# Antibody Fv mutants against ribonuclease VapC

The target is bacterial ribonuclease VapC: MMVHLDTSVLVDALTGARRSFPPLERAVSRGHVIAISALALYEWVRGPRTPEEREDQEALLPSGEARGFGPAEAVRAADLYRALKRARGRDMDIAIAACALEHGARLWTLNPDDFQDIPGLRLYGDELKG

The starting Fv, with VH and VL each numbered sequentially: VH: QVQLVQSGAEVKKPGSSVKVSCKASGYTSVLYIISWVRQAPGQGLEWIGGIIVHNGNTNYNAKFQGRVTITVDKSTTTAYMELSSLRSEDTAVYFCARSELPFRGLAFDVWGQGTTVTVSS VL: DIQMTQSPSSLSASVGDRVTITCKASQSINNHLAWYQQKPGKAPKFLIYAASSLDSGVPDRFSGSGSGTDFTLTISSLQPEDFATYFCQQSSLYSSTFGQGTKLEIK

All structures and outcomes here are computed predictions, untested by experiment.

## VH N57L + VL L93F

VH N57L + VL L93F leaves predicted binding about level with the template, the best design so far, which here is the starting Fv. At VH 57, a hydrogen bond to target E65 gives way to leucine resting against P62 and E65. At VL 93, the larger phenylalanine reaches target P62 but gives up leucine's contacts with E55, E58 and A59. These trades may offset each other, and neither mutation is kept.

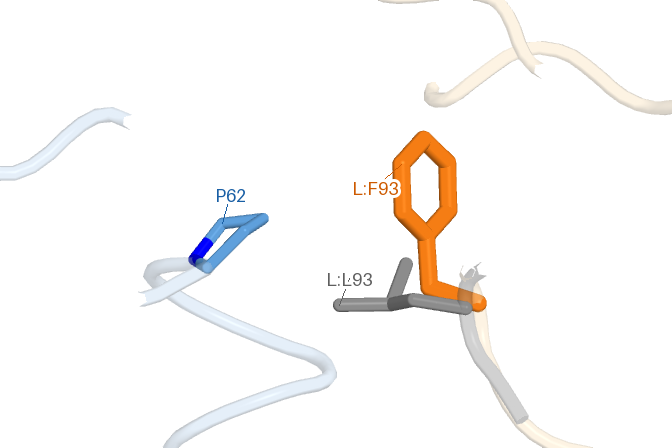
VL L93F beside target P62, with the old side chain in gray (overlaid on the new pose), the new one in orange and the target in blue. These views use one predicted model apiece and draw its polar contacts as dashes; some don't hold up in repeat predictions, and the text doesn't count them.

## VH L106Y

VH L106Y brings a predicted gain. Leucine at this CDR-H3 position lies against target E55. Tyrosine preserves that contact and adds hydrogen bonds to the side chain and backbone of target D56. It probably suits this acidic helix because its ring offers packing surface while its hydroxyl makes polar interactions that leucine cannot. Elsewhere, VH F103 meets target F21 and VL Y94 meets target E55. This mutant becomes the template.

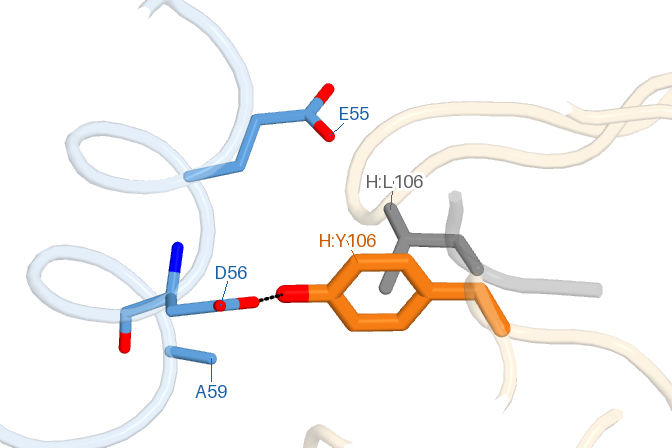
VH L106Y with target E55, D56 and A59.

## VH L101I + VH G105N

With VH L101I + VH G105N, the Fv is more likely to bind, by the model. The contacts do not explain why: isoleucine sits against target A59 as leucine does, neither residue at VH 105 holds a steady target contact, and VH N55 loses a hydrogen bond to the A59 backbone. A β-branched side chain and the removal of a glycine could both restrict CDR-H3, though that is conjecture. Both mutations join the template.

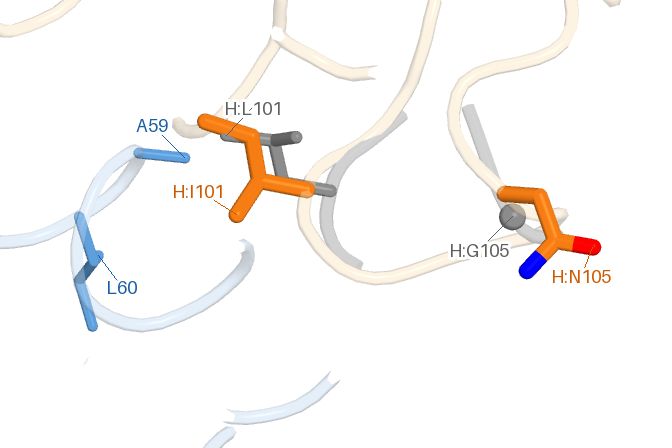
VH L101I + VH G105N with target A59 and L60.

## VH S29R

VH S29R makes little predicted difference. Serine in CDR-H1 already hydrogen-bonds to target E25. Arginine lies along that glutamate and forms a salt bridge, while the backbones of VH V30 and L31 also gain hydrogen bonds to it. The cost of ordering and desolvating a long, charged side chain may cancel the benefit. The template keeps serine.

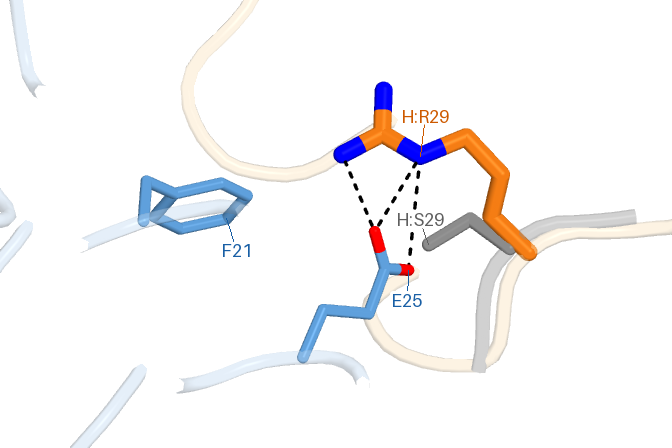
VH S29R with target F21 and E25.

## VH Y106L + VL L93I

The result of VH Y106L + VL L93I is a predicted loss. Leucine at VH 106 still touches target E55 but cannot hydrogen-bond to D56. Isoleucine at VL 93 reproduces leucine's backbone hydrogen bond to target E55 and its packing against E55, E58 and A59. Elsewhere, VL H32 loses its hydrogen bond to target E52, while VH V30 and P102 pick up contacts. Given the earlier result for VH L106Y alone, removing the tyrosine is the likely cause. The template stands.

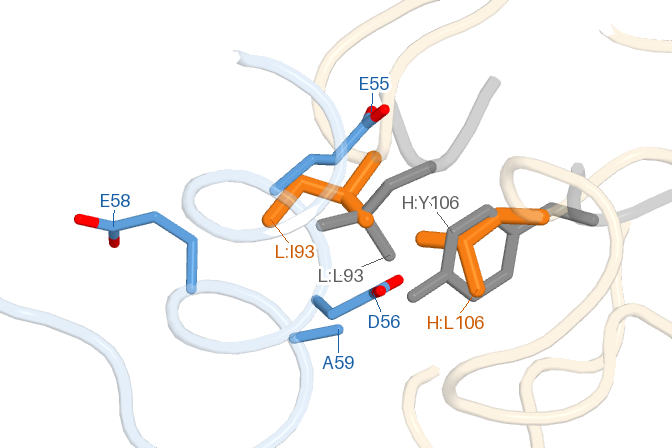
VH Y106L + VL L93I with target E55, D56, E58 and A59.

## VH I52G + VH V53T

By the model, VH I52G + VH V53T is about as likely to bind as the template. Glycine removes the side chain that touches target A59, and VH 53 has no stable target contact as either valine or threonine. Neighbors may compensate: VH H54 hydrogen-bonds to the A59 backbone and VH Y106 settles against A59. VH N57 meanwhile exchanges its hydrogen bond to target E65 for contact with P62. Neither mutation is carried forward.

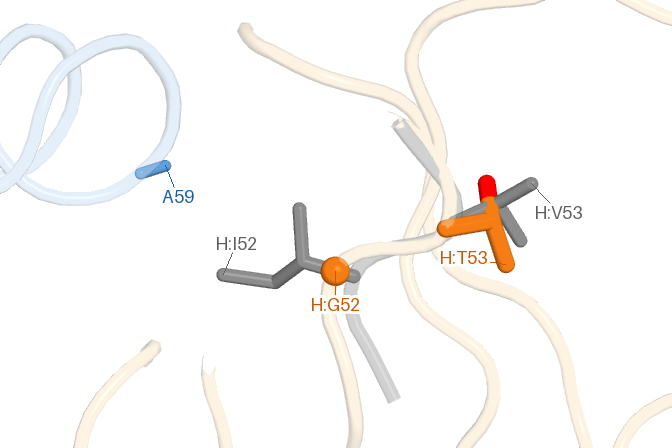
VH I52G + VH V53T with target A59.

## VH H54Q + VH P102K

VH H54Q + VH P102K is less likely to bind, by the model. Histidine rests on target L60 and hydrogen-bonds to its backbone, whereas glutamine only grazes that area. Lysine at VH 102 retains proline's contacts with target R18 and F21, loses D56, and brings a positive charge near R18. The lost hold on L60 is a plausible cause, but this mutant cannot separate it from the lysine's effect. The template is unchanged.

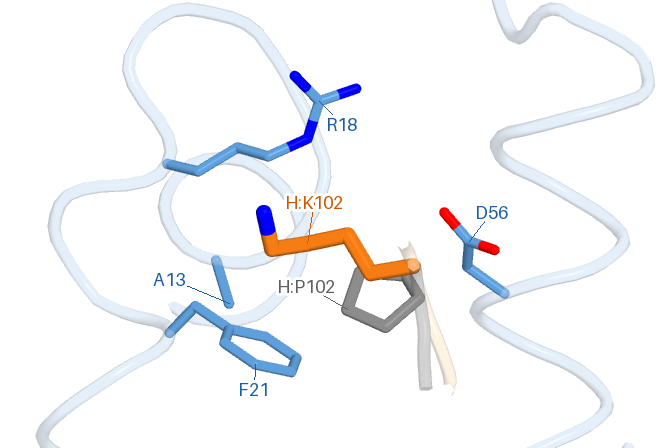
VH P102K with target A13, R18, F21 and D56.

## VH Y106Q + VL Y94K

VH Y106Q + VL Y94K gives a predicted loss. Glutamine keeps neither the tyrosine's packing against target E55 nor its hydrogen bond to D56. VL Y94 only brushes target E55 and E58, and lysine finds no lasting contact despite its complementary charge. The larger change in contacts is at VH 106, which suggests that polarity alone is insufficient there and that the ring helps position the hydrogen-bonding group. Both mutations are set aside.

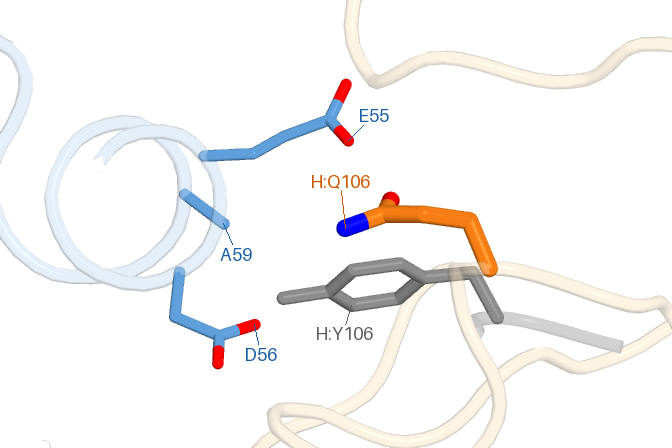
VH Y106Q with target E55, D56 and A59.

## VH I52L + VH F103Q

For VH I52L + VH F103Q, the predicted loss is large. Leucine touches target A59 much as isoleucine does, and glutamine at VH 103 gives up only glancing contacts with target R18 and F21. Such modest changes do not account for the size of the loss. The phenylalanine might support the shape of CDR-H3, or leucine's different branching might disturb CDR-H2. The template retains both original residues.

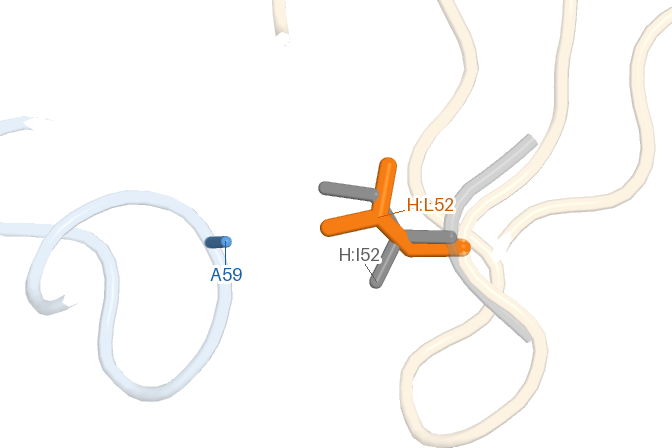
VH I52L with target A59.

## VL Y94L

VL Y94L is predicted to be roughly neutral. The tyrosine's faint contacts with target E55 and E58 disappear, as does the hydrogen bond from VH N57 to target E65. This CDR-L3 ring therefore seems to contribute little, which also points toward VH 106 as the source of the loss in VH Y106Q + VL Y94K. The template keeps VL Y94.

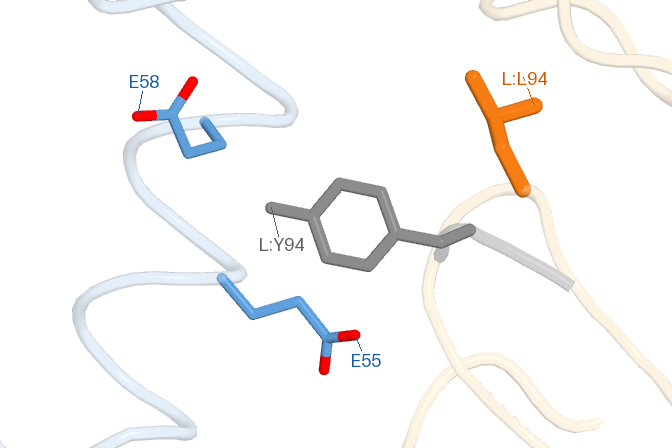
VL Y94L with target E55 and E58.

## VH N57K

With VH N57K, predicted binding hardly moves. Lysine replaces asparagine's hydrogen bond to target E65 with a salt bridge and also lies against P62. As at VH 29, a charge pair appears to offer little over an existing neutral hydrogen bond, perhaps because water competes well for both charges. The mutation is not kept.

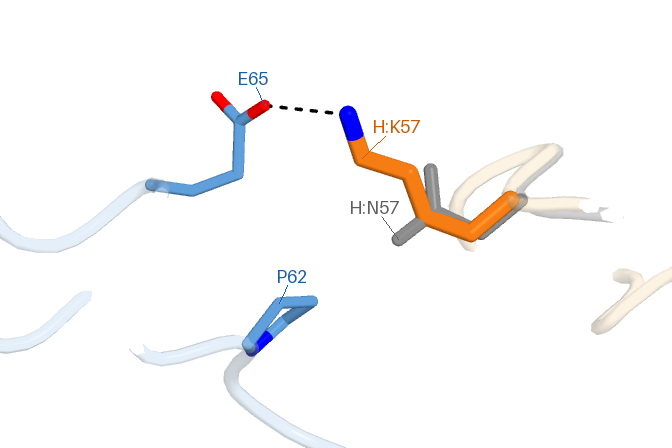
VH N57K with target P62 and E65.

## VH P102R + VL H32N

VH P102R + VL H32N yields neither a predicted gain nor a loss. Arginine maintains proline's contacts with target R18, F21 and D56, although its charge sits close to R18. Asparagine at VL 32 scarcely reaches target E52, which histidine both touches and hydrogen-bonds. VH N55 regains its bond to the target A59 backbone. A positive charge at VH 102 thus seems tolerable, casting more suspicion on VH H54Q in the earlier pair. The template stays as it is.

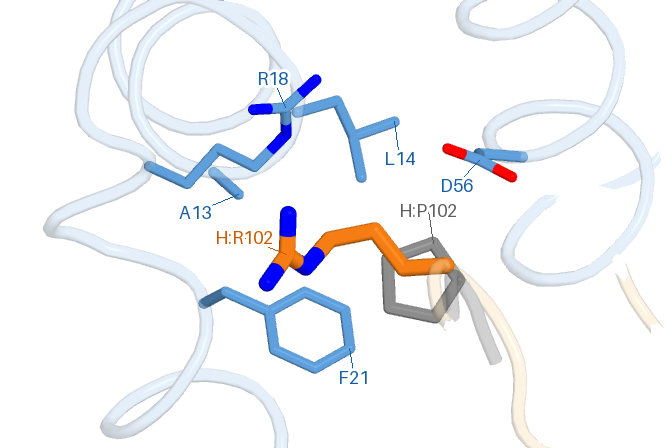
VH P102R with target A13, L14, R18, F21 and D56.

## VH V30E + VH I52Q

VH V30E + VH I52Q makes the Fv less likely to bind, by the model. Valine fits against target V28 and S29, and isoleucine against target A59, but their polar replacements only skim these residues. VH H54 also loses its packing against target L60, and VH P102 against target R18, despite new backbone hydrogen bonds elsewhere. Glutamate may be a poor match for nonpolar V28 on a helix that also carries E25, though neither mutation is tested alone. Neither enters the template.

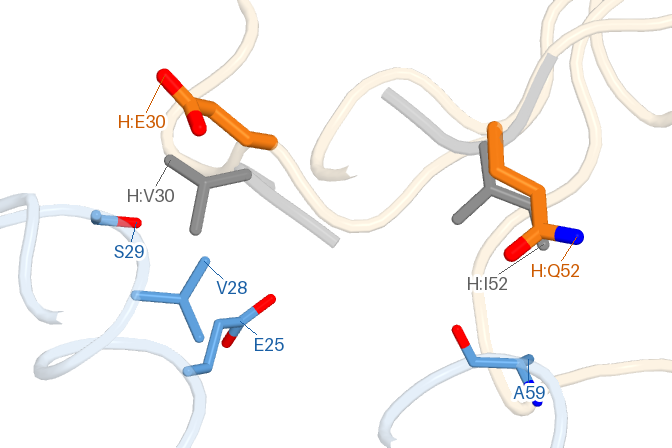
VH V30E + VH I52Q with target E25, V28, S29 and A59.

## VL H32R

VL H32R leaves the prediction essentially unchanged. Histidine's hydrogen bond and packing with target E52 are replaced by salt bridges to E52 and E55. Arginine complements the acidic helix, but desolvation may again consume what the charge pairs provide. Histidine remains in the template.

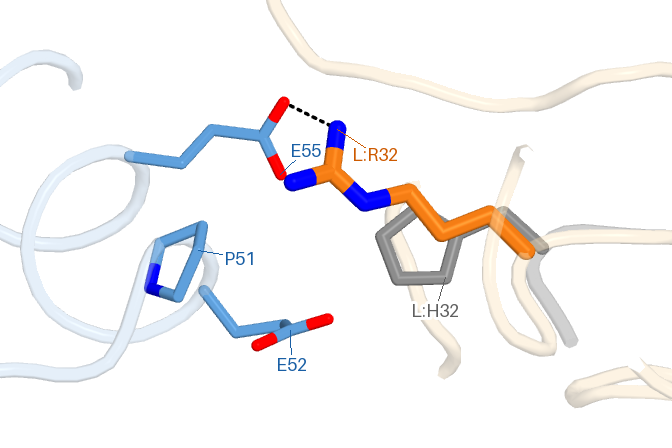
VL H32R with target P51, E52 and E55.

## VH I52T + VH P102G

VH I52T + VH P102G produces a predicted gain. The smaller threonine makes only marginal contact with target A59. Glycine gives up proline's packing against target R18, F21 and D56, and its backbone hydrogen-bonds to R18 instead. VH H54 now reaches target V28, and VH Y106 reaches target A59. Smaller residues and a freer backbone may let these neighbors seat more closely, but the credit belongs to the pair. Both mutations are kept.

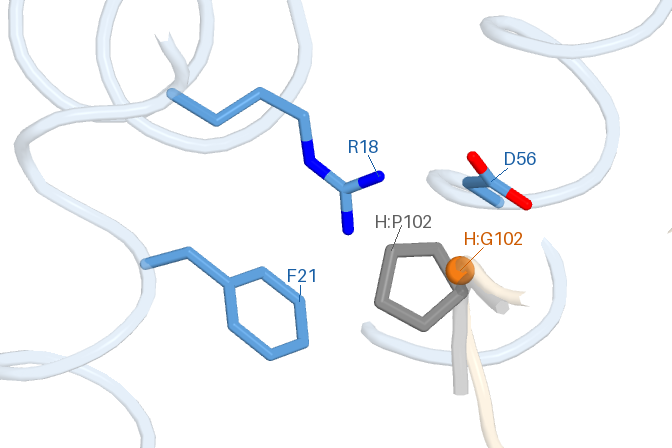
VH P102G with target R18, F21 and D56.

## The final design and what VapC wants from a binder

The best design carries VH I52T + L101I + P102G + G105N + L106Y with VL unchanged, a large predicted gain over the start, and its modelled interface is confident.

Its sequence is: VH: QVQLVQSGAEVKKPGSSVKVSCKASGYTSVLYIISWVRQAPGQGLEWIGGITVHNGNTNYNAKFQGRVTITVDKSTTTAYMELSSLRSEDTAVYFCARSEIGFRNYAFDVWGQGTTVTVSS VL: DIQMTQSPSSLSASVGDRVTITCKASQSINNHLAWYQQKPGKAPKFLIYAASSLDSGVPDRFSGSGSGTDFTLTISSLQPEDFATYFCQQSSLYSSTFGQGTKLEIK

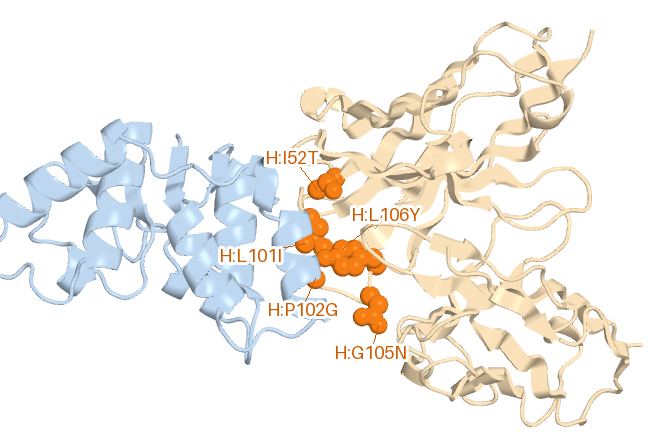
The final complex, with VapC in pale blue, the Fv in pale orange and the side chains that differ from the start as orange spheres.

The predictions favor a binder that covers the target's nonpolar F21, V28, A59 and L60 and hydrogen-bonds to the polar groups around them. The clearest preference is tyrosine at VH 106, packed against target E55 and A59 and bonded to D56. Nonpolar VH V30 and L31 cover the region around target V28, while VH H54 holds L60 through both packing and a hydrogen bond. Aliphatic VH I101 and VL L93 meet target A59, and aromatic VH F103 meets F21. Small residues are favored as the pair VH T52 and G102, and VH I101 is favored together with N105.

The predictions argue against leucine or glutamine at VH 106. They also advise caution with polar replacements for VH V30 or F103, glutamine for VH H54, and leucine or glutamine at VH 52, although that evidence comes from double mutants. Acidic as this surface is, added salt bridges from VH 29, VH 57 or VL 32 bring no predicted gain over the hydrogen bonds they replace.